# An antibody Fv against a Bacillaceae HNH domain protein

The site on this HNH domain-containing protein from Bacillaceae mixes exposed hydrocarbon with charges of both signs. A binder must cover the greasy side chains without stranding the charged ones away from water.

Target: MAAIPKPNHKRRVPKRVNRGKFNKETREKVNDRDRGLCQQCGQVGTEVHHVMFKSRGGRGVFTNALTLCNGCHIQVHKDNELADYWIDVYTDRYGPNFYKDEWDLR

Starting Fv: VH: EVQLLESGGGLVQPGGSLRLSCAASGLNSKYENSTWVRQAPGKGLEWVSGINGFGGSTYYADSVKGRFTISRDNSKNTLYLQMNSLRAEDTAVYYCAKSYQPWGPLRYWGQGTLVTVSS VL: DIQMTQSPSSLSASVGDRVTITCRSSQGISSFLAWYQQKPEKAPQSLIYAADSLESGVPSRFSGSGSGTDFTLTISNLQPEDFATYYCQQNYSYPFTFGGGTKVEIK

The predicted pose of the binder on its target:
Amino acid sequence: MAAIPKPNHKRRVPKRVNRGKFNKETREKVNDRDRGLCQQCGQVGTEVHHVMFKSRGGRGVFTNALTLCNGCHIQVHKDNELADYWIDVYTDRYGPNFYKDEWDLR
Amino acid sequence: EVQLLESGGGLVQPGGSLRLSCAASGLNSKYENSTWVRQAPGKGLEWVSGINGFGGSTYYADSVKGRFTISRDNSKNTLYLQMNSLRAEDTAVYYCAKSYQPWGPLRYWGQGTLVTVSS
Amino acid sequence: DIQMTQSPSSLSASVGDRVTITCRSSQGISSFLAWYQQKPEKAPQSLIYAADSLESGVPSRFSGSGSGTDFTLTISNLQPEDFATYYCQQNYSYPFTFGGGTKVEIK
């Protein structure tokens, strides 16, 4: 018989935290900081870009967020030089740990 | 490190022309937004002209519109200001500056180049 | 064009003082305001963007506040290196005009 965990009287699903996701509060702060505009071209912003990509450990923190339009967002994903440019900008602005959250920094 | 160096200033008579250059090095790239700001002797800062990194849109203060032309050469990482029909009130130190966003703030500044327009 | 009015035009203060500089725009500019410091014979340096956000490396004794038309730069615990002229700039609409400047002199 396989070991099956017994049900708990308290059957709440634990709150899940997606450390890479920008929550609503963060998106609102980023929108205010960025004027709701694409930071590359000045058109209306439609995307919140992870400056350090999620696949590279980029967290859903305010200091890793960049408002872009769709065209500029596509461009930064295709062009490593441009992606590295924004990493350099954010490193200069926020320091080398700009993409990390409090759990990374303990 | 980012460094900006202006050149091309000097003494010129009214009605004359000068071309200012701003050579960029370090963290600078073709994606940054560039601005000329001037400061007359003993006076405050005046925004003169800007060129966006993406799209290359240009903007001018009314006081220079039609006389000054901002441009850049990304292969040389160099910003230019062509100044024609110069007037005495154009006498100033001219700074180049760069920003991450099209509209600022101006995070990097050069040390300036003096333009004197005098008879 | 948006007019930016700074006050005072100059002030004198002692090391350790708190000083306040105000900047008022002729129309609403939301939080699209920057503050710069310029020392004699030097280029300006960015201090604050978006009205209240410190640039990297700027000491925490500098702070900015305000939105709309009325903005304030505060320097707490004034230090000798803070002797300079301070400028505000709106970056809401072209041309991105500057205030007239505030000269801070250390007694």

All outcomes are predicted from modeled complexes, and neither structures nor binding are measured. Numbering is sequential along each chain. Binder residues are marked VH or VL, and unmarked residues belong to the target. Each mutant is made from and compared with the template, the best design so far.

## The loop around R35 and the helix around Y85

VH N33D changes a residue with no steady contact, while VH W103G strips the CDR-H3 ring lying against R35, L37 and G42. In their presence, predicted binding is diminished. No reliable pose emerges, perhaps because glycine cannot cover this loop.

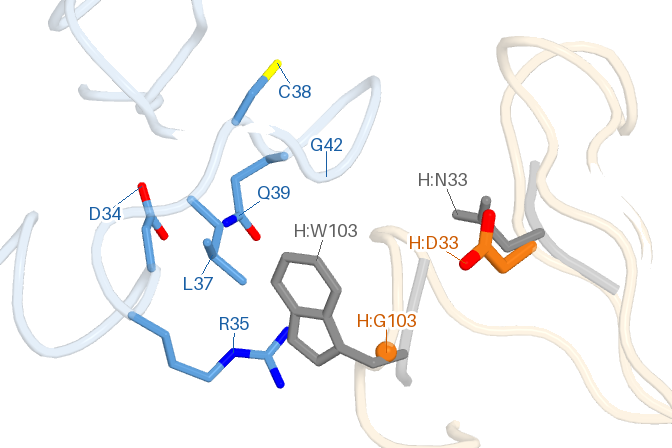
VH W103G and N33D near R35, L37 and G42, with old side chains gray, new ones orange and target residues blue. Only one of the repeated predictions is pictured each time, with dashes for its possible hydrogen bonds; a bond that most other predictions lack is treated as absent in the text.

VH F54N replaces a CDR-H2 ring touching Q40, C41 and L82, and VL S56N alters a residue grazing D92. This mutant is expected to be a looser binder than the template. Its placement is uncertain, but a small amide seems a poor substitute for the ring.

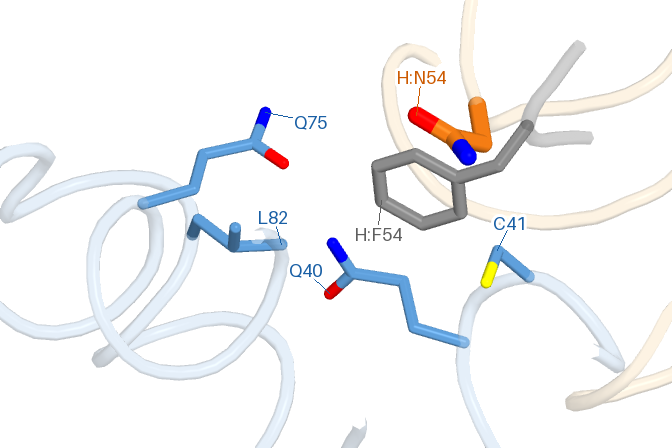
VH F54N near Q40, C41 and L82.

VH E32Q neutralizes a side chain resting on Y85, and VL Y92N changes a residue with a backbone hydrogen bond to R35. The pair leaves the predicted interaction about the same. The Y85 contact fades and the bond disappears, suggesting that neither contributes much here.

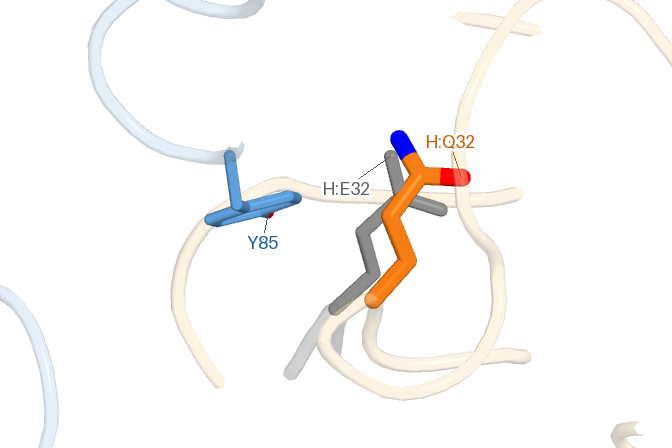
VH E32Q beside Y85.

VH Y31I replaces a CDR-H1 tyrosine that hydrogen-bonds to D79 and covers L82 and Y85, while VH R107N removes a salt bridge to D92. Against the template, the mutant loses on predicted affinity. The model cannot place it confidently, and either lost polar contact could be responsible.

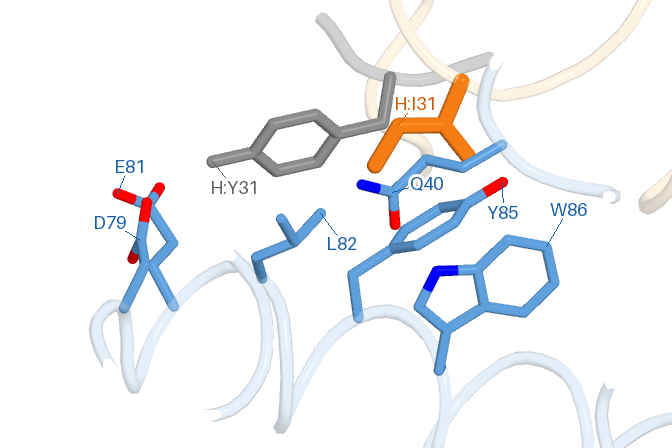
VH Y31I near D79, L82 and Y85.

VH E32M changes the glutamate on Y85, and VL S31D a CDR-L1 serine without steady contact. Predicted binding improves, and this mutant becomes the template. VH M32 stays on Y85, VL D31 forms a salt bridge with R35, and VH W103 gains C38. Both the nonpolar side chain and the charge pair may help.

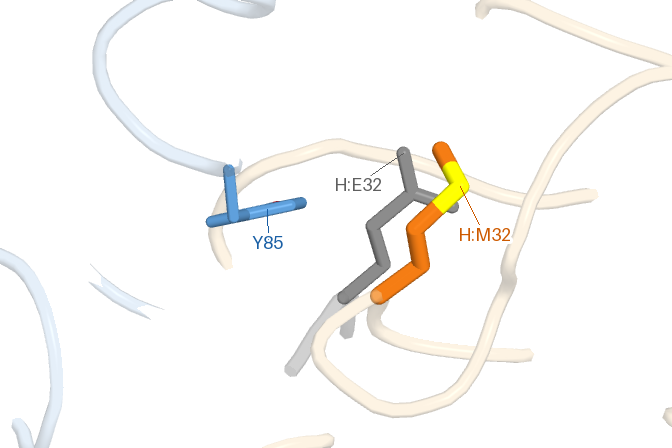
VH E32M beside Y85.

## Aromatic contacts across the site

VH Y31Q removes the ring on E81, L82 and Y85 and its bond to D79, while VH W103P removes the ring on C38, Q39 and G42. Predicted binding is greatly diminished. No dependable pose results; aromatic cover is lost in separate places, and proline may also distort CDR-H3.

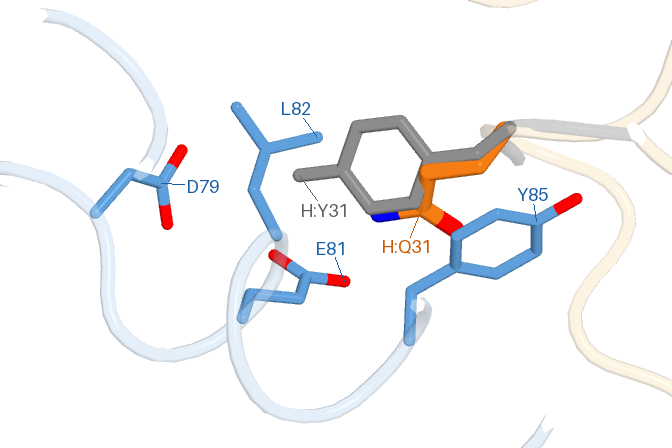
VH Y31Q near D79, E81, L82 and Y85.

VH F54L alters the contact with Q40 and L82, VH Y100M the packing on Y85 and V89, and VH R107M the salt bridge to D92. The mutant is predicted to bind more loosely. Its pose is unresolved, but hydrophobicity alone seems not to replace the rings and charge.

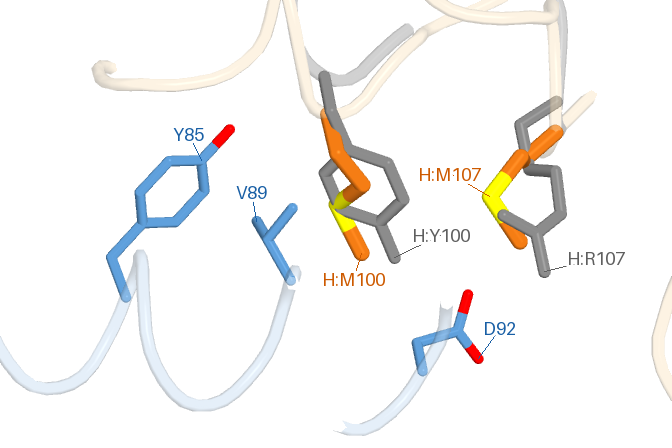
VH Y100M and R107M near Y85, V89 and D92.

VH N28K changes a hydrogen-bond partner of E81, VH Y31K the tyrosine spanning D79 to Y85, and VL N91V a marginal neighbor of R35. Together they sharply weaken the predicted interaction. No convincing pose is found, so nearby acids apparently do not guarantee that lysines will fit.

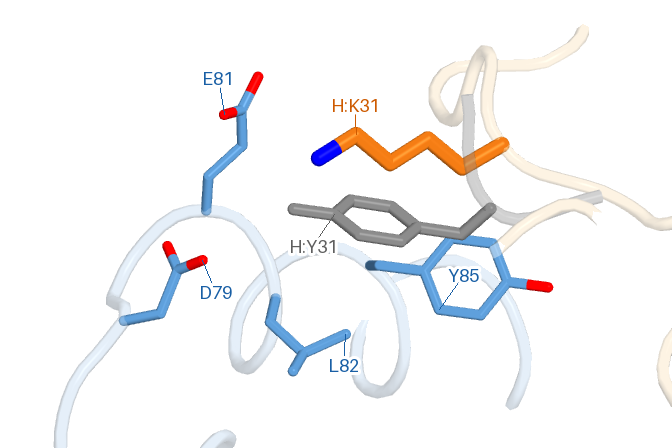
VH Y31K near D79, E81, L82 and Y85.

VH M32F changes the methionine on Y85, and VH Y100V shrinks a residue that covers Y85 and V89 and bonds to Y85 through the backbone. The mutant loses on modeled affinity. VH F32 keeps Y85, but VH V100 retains only V89. VH Y31 trades its D79 bond for a backbone bond to Y85, VH K30 loses its E81 salt bridge, and VH W103 gains L37, suggesting an unfavorable shift along the helix.

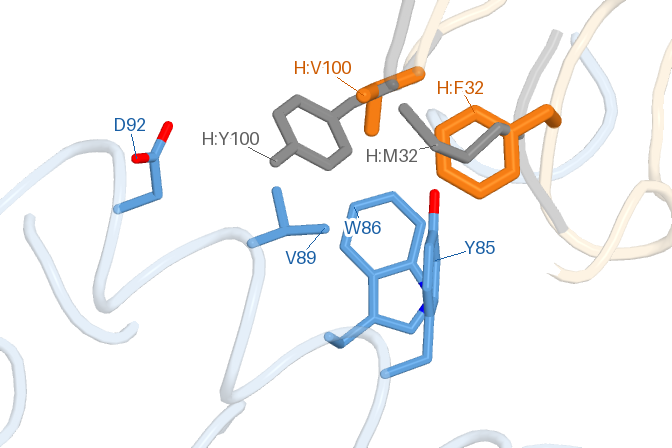
VH Y100V and M32F near Y85 and V89.

VH Y100D puts an acid in place of the ring on Y85 and V89, while VL F32Y adds a hydroxyl to the ring on R35. The prediction is a regression from the template. The pose is uncertain, though a carboxylate plausibly suits neither V89 nor the nearby D92.

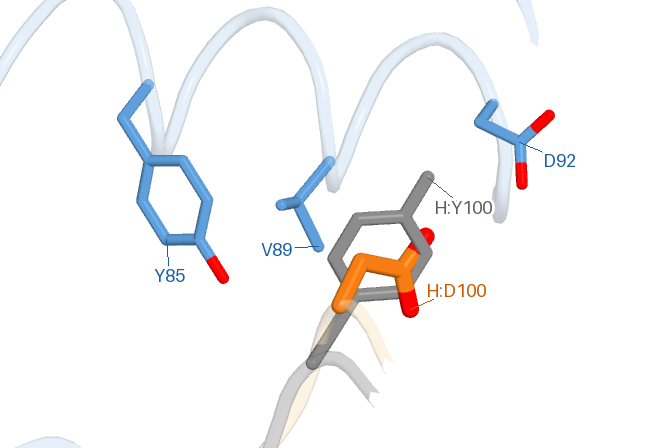
VH Y100D near Y85, V89 and D92.

## The arginines R35 and R93 and their surroundings

VH R107E reverses the charge paired with D92, and VL F32D replaces the ring on R35. Modeled binding is diminished. VH E107 pairs with R93 and VL D32 with R35, but VL D31 loses its own R35 bridge and VH W103 leaves C38. The new bridges seem merely to replace old ones, and added packing on W86 and R35 does not compensate.

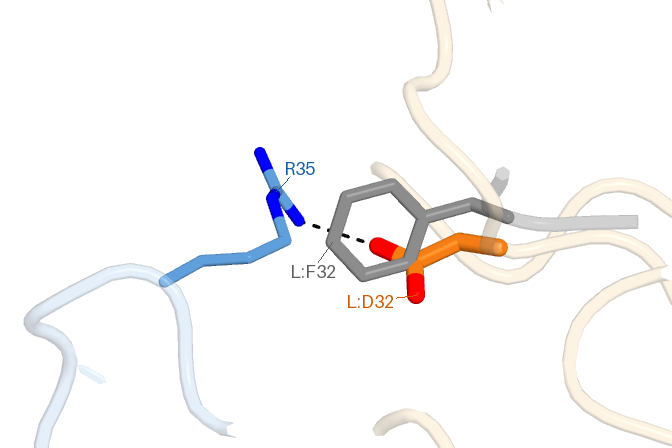
VL F32D beside R35.

VH N52E changes a residue without steady contact, and VH W103Y the ring on C38, Q39 and G42. The mutant is expected to bind more tightly and becomes the template. VH Y103 keeps G42 and gains a backbone hydrogen bond to R35, while VH Y108 bonds to D92 and VL Y49 to R93. The smaller ring may seat the Fv better, although VH E52, still without steady contact, could act indirectly.

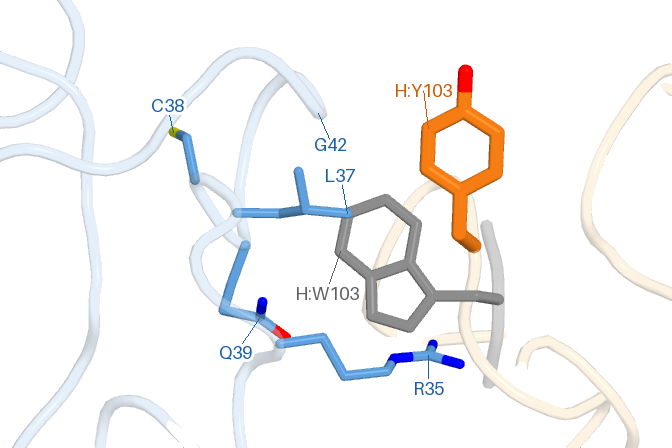
VH W103Y near R35, C38, Q39 and G42.

VH Y108V removes that hydrogen bond to D92, and VL S56P changes a CDR-L2 residue now without steady contact. The pair weakens the predicted interaction. VH V108 falls out of contact, and VL P56 only brushes R93 and Y94, probably too little to offset the loss.

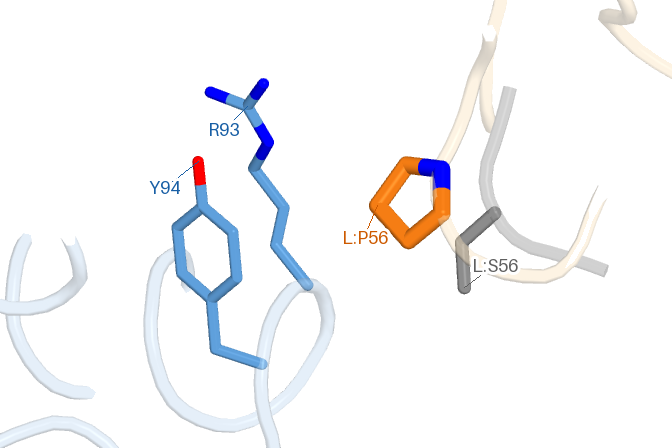
VL S56P near R93 and Y94.

VL F32M replaces the ring on R35 and L37, and VL A50T enlarges another residue touching R35. The mutant trails the template in predicted affinity. Neither new residue holds a contact, and the bonds from VH Y100 to D92 and VH Y103 to R35 vanish, although VH F54 gains Y85. Poorer packing around R35 may unsettle the wider interface.

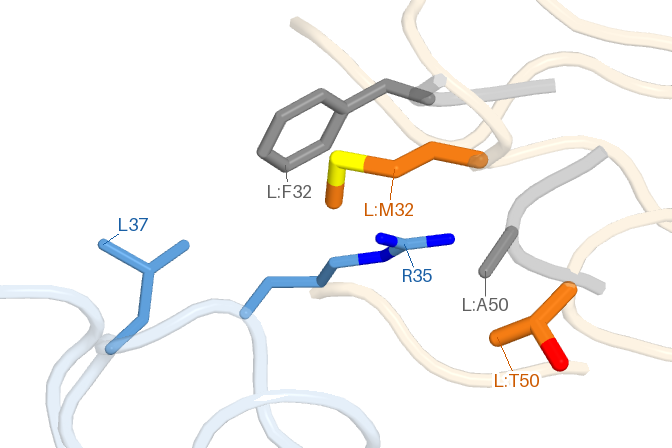
VL F32M and A50T near R35 and L37.

## The helical face from D79 to R93

VH N28Q lengthens the partner of E81, VH M32L branches the side chain on Y85, and VH Y100R replaces a tyrosine that touches V89 and bonds to D92. The result is a large predicted regression. The complex cannot be modeled confidently, but any attraction of arginine to D92 seems insufficient.

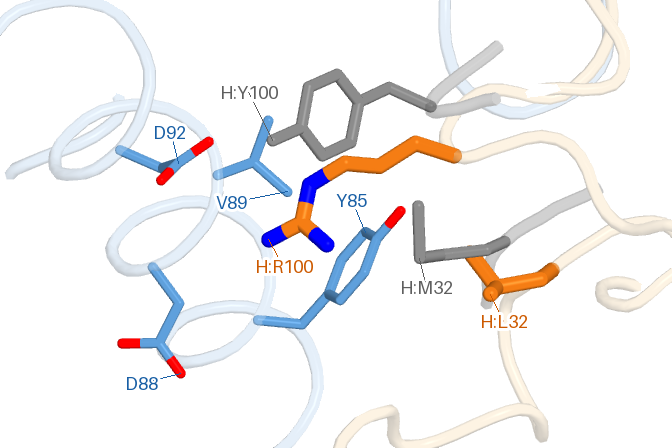
VH Y100R and M32L near Y85, V89 and D92.

VH R107Y and VL D31T remove salt bridges to D92 and R35, respectively. Predicted binding is essentially unaffected, and the template stands. VH Y107 skims D92 and R93, while VL T31 makes a backbone hydrogen bond to R35. The bridges may be worth little, or the new contacts may compensate.

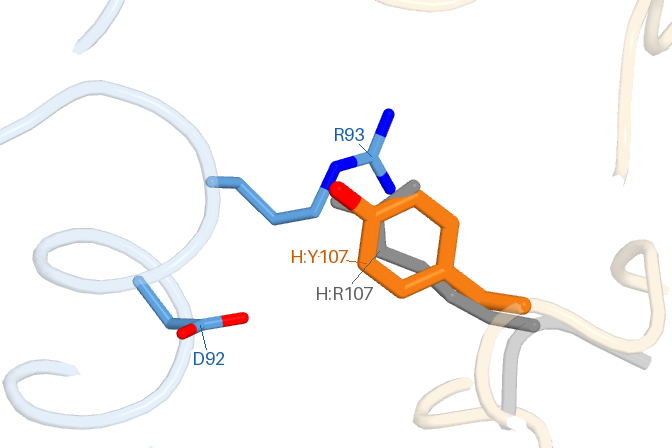
VH R107Y near D92 and R93.

VH G104D and P105S change CDR-H3 residues without steady contacts, and VL N91T alters one grazing R35. This mutant is predicted to be far tighter and becomes the template. VH D104 forms a salt bridge with R93 and VH S105 hydrogen-bonds to it, while VL T91 makes no steady contact. VH Y100 gains packing on D92 and R93, and VH Q101 on W86. Enclosing R93 likely outweighs the hydrogen bonds lost by VH Y103, VH Y108 and VL Y49.

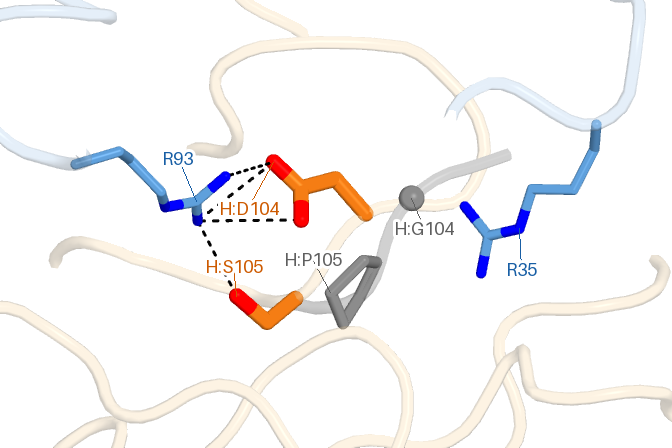
VH G104D and P105S with R35 and R93.

VH Y31E replaces the tyrosine bonded to D79 and E81, VH R107T removes the D92 salt bridge, and VH Y108W enlarges a ring barely reaching D92. Together they greatly weaken the predicted interaction. VH E31 keeps only Y85, VH T107 disengages and VH W108 remains marginal. VH L27 gains D88, but VH N28 loses E81, VH F54 loses C41 and VH S105 loses R93. Repulsion between VH E31 and the neighboring target acids may contribute.

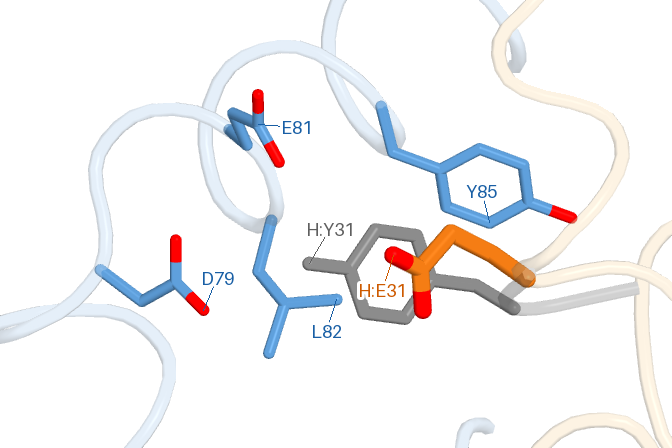
VH Y31E near D79, E81, L82 and Y85.

## The whole interface

The best design carries VH E32M, N52E, W103Y, G104D and P105S with VL S31D and N91T. It has a confidently modeled interface and is predicted to bind far better than the starting Fv.

Final Fv: VH: EVQLLESGGGLVQPGGSLRLSCAASGLNSKYMNSTWVRQAPGKGLEWVSGIEGFGGSTYYADSVKGRFTISRDNSKNTLYLQMNSLRAEDTAVYYCAKSYQPYDSLRYWGQGTLVTVSS VL: DIQMTQSPSSLSASVGDRVTITCRSSQGISDFLAWYQQKPEKAPQSLIYAADSLESGVPSRFSGSGSGTDFTLTISNLQPEDFATYYCQQTYSYPFTFGGGTKVEIK

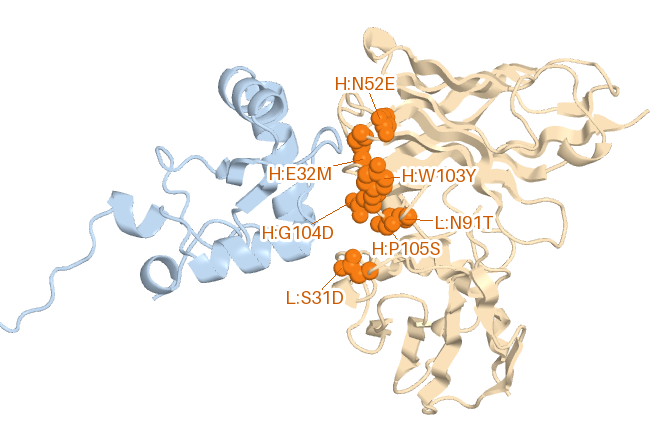
The final complex, with the target pale blue, the binder pale orange and side chains that differ from the start as orange spheres.

Because mutations come in groups, single-position preferences are inferences. The predictions favor aromatic cover: VH Y31 on L82 and Y85 with hydrogen bonds to D79 and E81, VH F54 on Q40, C41 and L82, VH Y100 on V89 and D92, VH Y103 on L37, and VL F32 on R35. Nonpolar VH M32 suits Y85.

They also favor acidic and hydroxyl partners for the target's arginines, chiefly VH D104 and S105 at R93, along with VL D31 at R35. VH R107 complements D92, although tyrosine there is tolerated alongside VL T31. The changes to avoid are charged or nonaromatic replacements for those rings, especially VH Y31 and Y100, and new salt bridges that displace existing contacts.